# Mutating a helical minibinder against a Eubacteriales acetyltransferase

An arginine juts from a helix on this Eubacteriales acetyltransferase, putting a positive charge beside a patch of leucine, valine and tyrosine side chains. The binder was a 67-residue miniprotein with two helices.

Target sequence: MSSITVRAALADDMQELLNIRREMLAIVNNVPESGISDEIMQRSEEYFRGGDQTTALAYCGERLAGCATICWLAVMPTYSHPSGKRAHIMNVYTRAEFRRMGAARKMVTFLLDEARRRGATSITLDATESGRPLYGALGFRGSEEHMELILN

Starting binder: MSRRRRELRREKIKEIREIEREYERLLEEYIEAKESGDDELAPFLKEELEDLFDEYLDIASQIQELR

In silico complex, binder last:
Amino acid sequence: MSSITVRAALADDMQELLNIRREMLAIVNNVPESGISDEIMQRSEEYFRGGDQTTALAYCGERLAGCATICWLAVMPTYSHPSGKRAHIMNVYTRAEFRRMGAARKMVTFLLDEARRRGATSITLDATESGRPLYGALGFRGSEEHMELILN
Amino acid sequence: MSRRRRELRREKIKEIREIEREYERLLEEYIEAKESGDDELAPFLKEELEDLFDEYLDIASQIQELR
């Protein structure tokens, strides 16, 4: 039926970016949108405006269906990754009425294509240990070489 | 992370594990349908797999937001 189209967010999309992120945060935290802190929204706006990132917006006709963000990372070049360009995907969200239309997959694919154009050689996302088979559909592979220390 | 956010995260992890199990089951059926040339079943299963993957991506992102 109606198809999903995807494009990169521009400066004029700021209000929609913040609206859909507030919506997602409210759902995730099981609170009304009025309960999302002004501080996290202000920090989100600062990141969308000044962070090294690209956010994909998915539409069904003129209706915003979802978003996904890729964060660009500049790191030390290595022989395997000589550009020093890597990336991290987060902020993936599809509004309930637009689920089962391929929106999330189309947005992530759009961001992977952008990463290739920029010369990024590695893209990560956070997943549960058991999510590895599903990542194969997009070309992701699990790695056991990463360690994380949480500093609260 | 607050106790409430940890509980919400735990619930999302249970949900995503159910999606993973269904995906693996349907993937096996899809591969068999493709190998047998079932031109009606294979496209249907492919669409179901894509729907599950979209849902998986959304929930995985929600889990990250609860860290």

All structures and effects here were computed, not measured by experiment. Each round mutated the parent, meaning the best design so far.

## Round 1: R5Q

The R5Q variant was predicted to perform worse than the parent and was dropped. It removed a positive charge from binder helix 1, but neither version could be placed reliably on the target, so contacts offered no explanation.

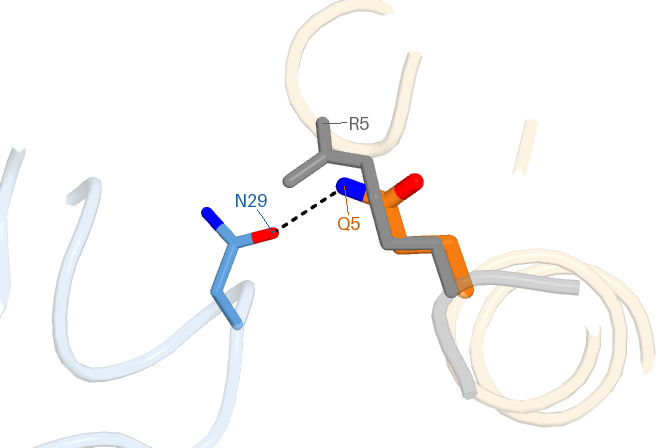
R5Q near target N29, with the old side chain gray, the new one orange and target residues blue. These views use one predicted model apiece and draw its polar contacts as dashes; the description keeps to bonds found in a majority of the models.

## Round 2: E55D

E55D seemed favorable to predicted binding and was kept. The complex now had a credible pose, with D55 on binder helix 2 forming a salt bridge to target R100. Aspartate may hold its charge at a better distance than the longer glutamate, though the uncertain earlier pose prevented a direct comparison.

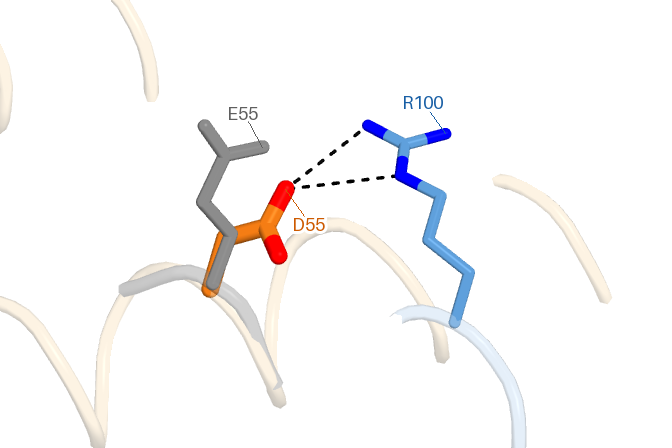
E55D with target R100.

## Round 3: F53W

F53W appeared to leave modeled binding about unchanged, so the parent stayed. On helix 2, F53 lay against target R105, L134, Y135 and L138. Tryptophan lost Y135, while binder R17 gained a hydrogen bond to target S130. The larger ring apparently offered no net advantage.

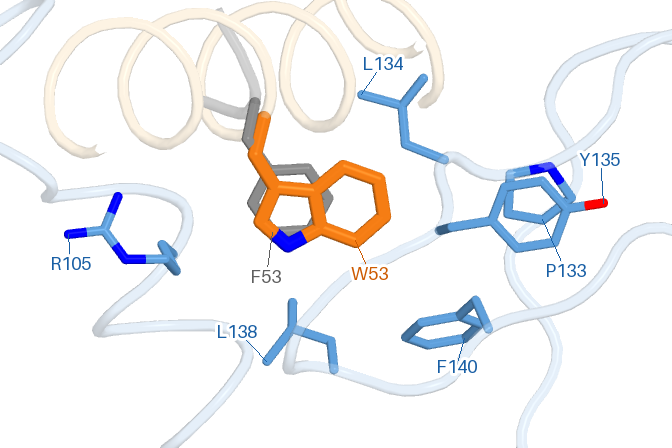
F53W among target R105, L134, Y135 and L138.

## Round 4: E65H

E65H was predicted to lower affinity sharply and was discarded. Near the end of helix 2, E65 had paired with target R21 and rested against M24. Histidine cannot supply that negative charge, which may be why the variant had no dependable pose.

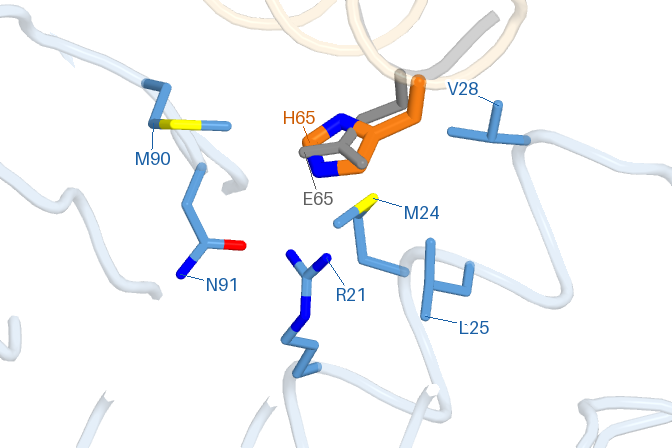
E65H near target R21, M24 and V28.

## Round 5: D58E

Predicted binding improved with D58E, which joined the parent. Both acids at this helix 2 position hydrogen-bonded to the side chain and backbone of target T94, but glutamate also packed against the V92–T94 loop. Its extra methylene probably added contact without sacrificing the polar bonds. Binder D51 also gained a backbone hydrogen bond with target R100.

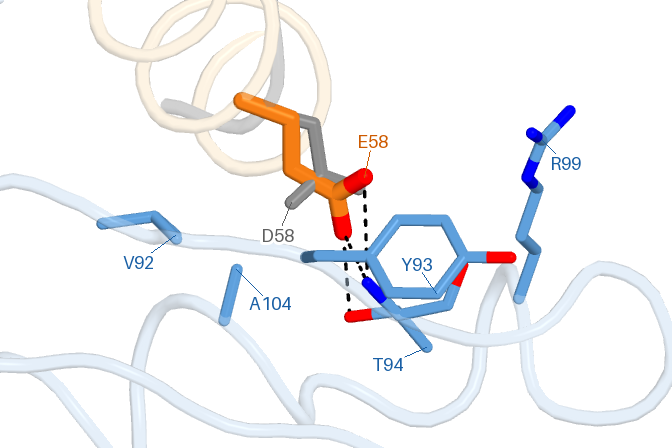
D58E beside target V92, Y93 and T94.

## Round 6: E50Y, A60M and Q64E

This helix 2 triple mutant outperformed the parent in the prediction and replaced it. Y50 still lay against target R105 but gave up the glutamate's salt bridge and backbone hydrogen bond. Where A60 had touched target L125, M60 stretched along D126, A127 and T128. E64 kept a hydrogen bond to target H88 but lost the one to D126, now a neighbor of like charge.

Binder Y56 also gained hydrogen bonds to target T128. Broader coverage of that loop may have outweighed the electrostatic costs, but no single mutation could be credited.

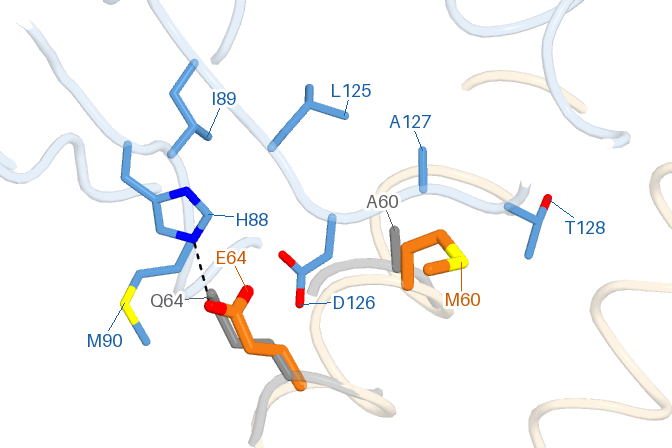
Q64E and A60M near target H88, M90 and L125–T128.

## Round 7: E65R

E65R looked strongly unfavorable to computed binding and was rejected. It put a positive charge where glutamate had paired with target R21 and touched M24, and the pose again became unreliable. Together with E65H, this suggested a need for an acid here.

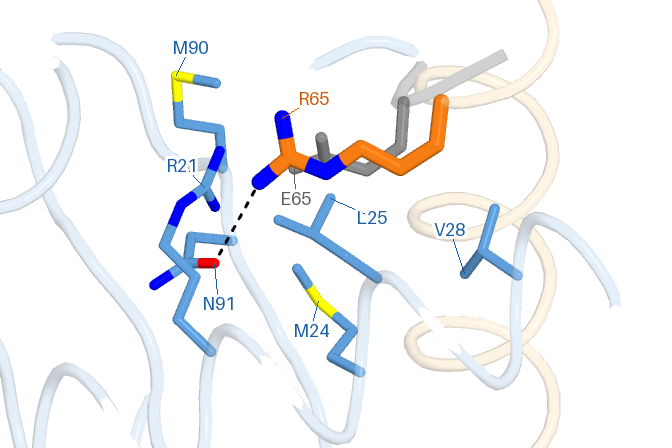
E65R near target R21, M24 and V28.

## Round 8: E20N

E20N appeared to impair modeled binding severely, and the parent stood. From helix 1, E20 had hydrogen-bonded to target T128, S130 and the backbone of G131. The shorter, neutral asparagine reached only S130, and binder Y56 lost its bonds to T128 too. New contacts elsewhere, including a salt bridge from binder E47 to target R105, evidently did not make up for that network.

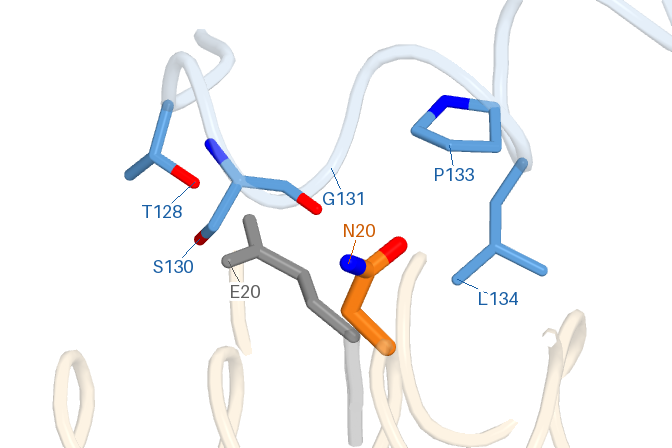
E20N beside target T128, S130 and G131.

## Round 9: R67D

R67D was predicted to preserve affinity and was not adopted. The binder's terminal arginine had formed salt bridges with target D126 and E148, whereas aspartate put a like charge near D126. Binder D55 gained a bridge to target R99, which may have compensated, or the chain end may simply have mattered little.

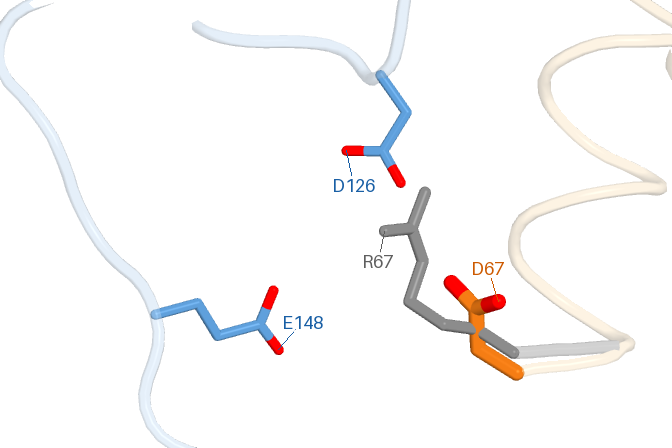
R67D with target D126 and E148.

## Round 10: F53L, Y56H and L57M

Computed binding improved with these helix 2 mutations, and all were carried forward. L53 retained the phenylalanine's contacts with target L134, Y135 and L138 but left R105. H56 gave up the tyrosine's hydrogen bonds to target T128 and formed one with Y135. L57 had touched only target A104, while M57 also reached R105, V108, Y135 and L138, with a backbone hydrogen bond to Y135.

Binder E47 and D51 gained salt bridges to target R105 as well. The flexible methionine plausibly filled the hydrophobic patch better, although this round did not separate the mutations.

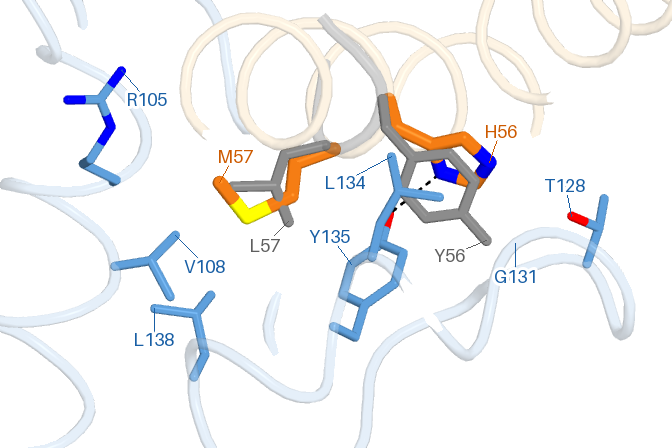
Y56H and L57M around target R105, V108, Y135 and L138.

## Round 11: Q62F

The Q62F variant performed on par with the parent in the model and was left behind. Q62 on helix 2 touched target V28, and phenylalanine added M24, I27 and Y93. Binder E58 gained a salt bridge to target R99 but lost its hydrogen bond to the T94 backbone, so gains and losses may have canceled.

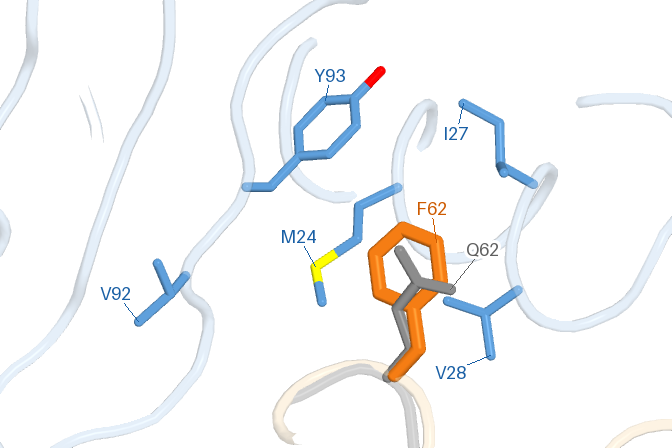
Q62F among target M24, I27, V28 and Y93.

## Round 12: D51S, D55N and L66T

This helix 2 combination seemed very unfavorable to predicted binding and was dropped. S51 hydrogen-bonded to target R100 but lost the aspartate's salt bridge to R105. N55 made no lasting contact where D55 had bridged target R99 and R100, and T66 only grazed target V28, against which leucine had packed. Removing acids from an arginine-rich surface was the likeliest cause, though the leucine may have mattered too.

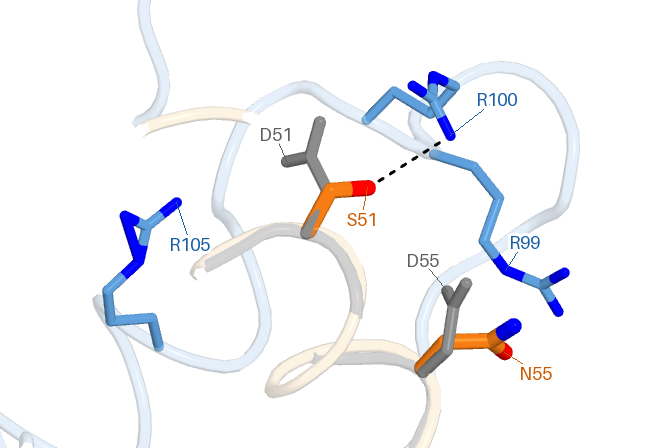
D51S and D55N facing target R99, R100 and R105.

## Round 13: E7R, Y23W and I59V

These mutations appeared to have little effect on modeled binding, and the parent remained. Binder positions 7 (helix 1) and 59 (helix 2) had no persistent target contact before or after. On helix 1, W23 covered target P133 and L134 just as tyrosine had, suggesting that either ring would serve.

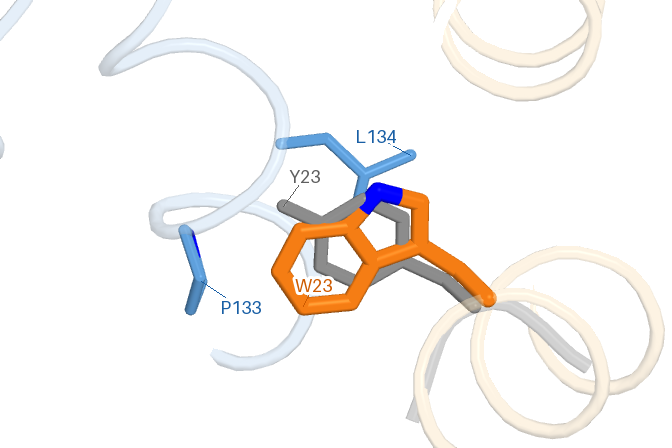
Y23W against target P133 and L134.

## Round 14: M57A

M57A was predicted to cut affinity steeply and was rejected. Alanine kept the backbone hydrogen bond and contact with target Y135 but lost A104, R105, V108 and L138. This single mutation pointed to the methionine side chain as a major hydrophobic anchor.

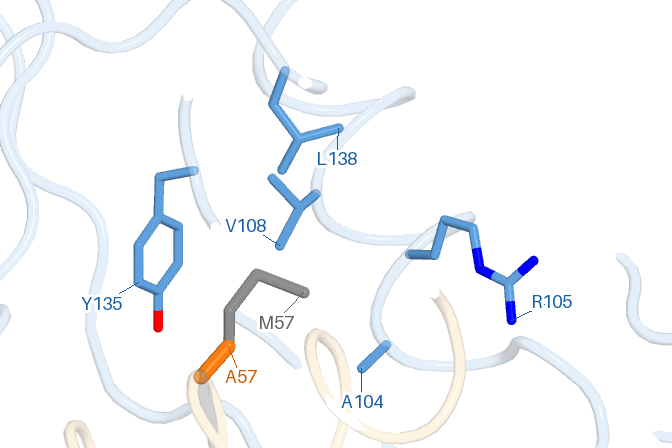
M57A among target A104, R105, V108, Y135 and L138.

## Round 15: M60I

Predicted binding worsened with M60I, so methionine stayed. Isoleucine still touched target D126 and A127 but missed T128. Its shorter, branched side chain probably followed the loop less well.

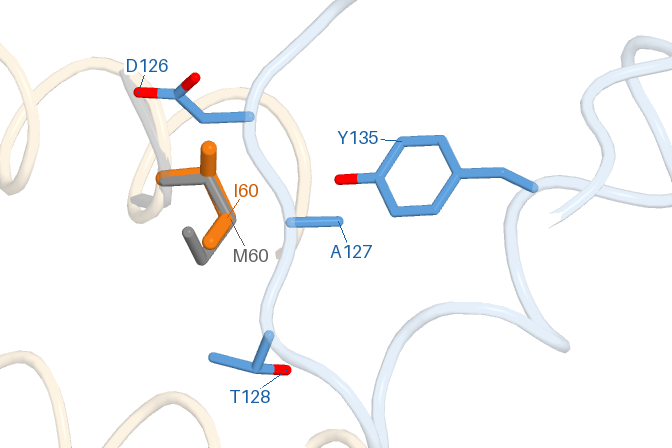
M60I along target D126, A127 and T128.

## Round 16: L53Y, D55E and M60R

This variant performed far worse than the parent in the prediction and was discarded. Y53 kept the leucine's contacts and added target R105. E55 lost the aspartate's salt bridges to target R99 and R100, echoing round 2. R60 hydrogen-bonded to the backbone of target D126 but no longer reached T128. Binder E20 also lost its bond to T128, and binder D51 its bridge to R105, so the damage could have had several sources.

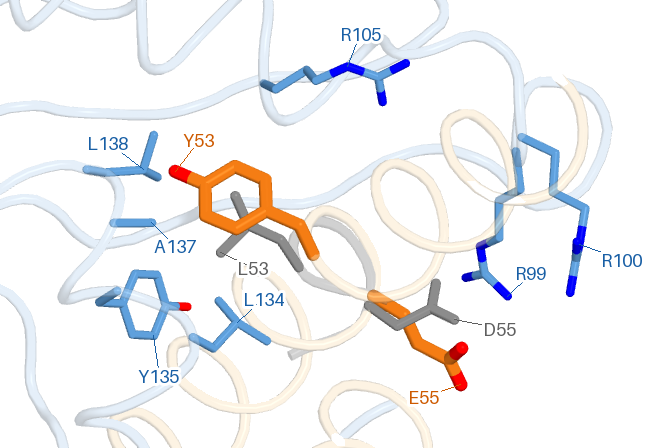
L53Y and D55E near target R99, R100, R105 and L134–L138.

## The final design

The best design came from round 10 and carried E50Y, F53L, E55D, Y56H, L57M, D58E, A60M and Q64E. Its predicted binding was far better than that of the start, and its modeled interface was confident.

Final binder: MSRRRRELRREKIKEIREIEREYERLLEEYIEAKESGDDELAPFLKEELYDLLDDHMEIMSQIEELR

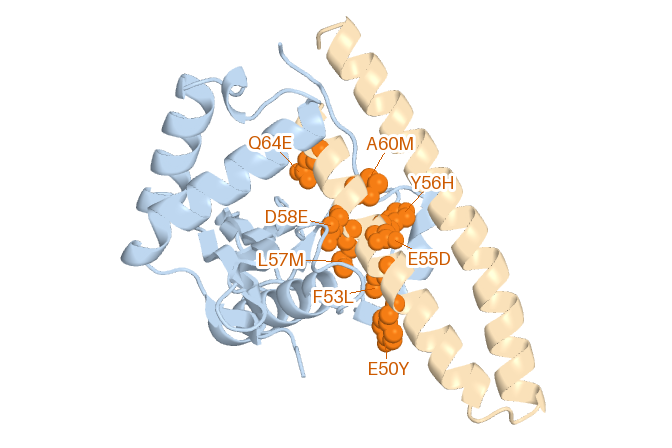
The final complex, with the target pale blue, the binder pale orange and side chains that differ from the start as orange spheres.

## What this target wants

The predictions favored a hydrophobic center flanked by acids, mostly on binder helix 2. Binder M57 filled the patch around target V108, Y135 and L138, supported by L53 and H56, while M60 followed the target's D126–T128 loop. Smaller or branched replacements at 57 and 60, respectively, fared worse.

Among the binder's acids, the models favored glutamate at 65 for target R21, at 20 for the T128–G131 region and at 58 for T94, but aspartate at 55 for R99 and R100. Binder E47, D51 and D54 gathered around target R105, though none was tested alone.

The predictions argued against neutralizing or reversing these charges, and against assuming that aspartate and glutamate are interchangeable. Larger aromatics at binder positions 23, 53 and 62 brought no predicted gain, while positions 7, 59 and 67 appeared tolerant.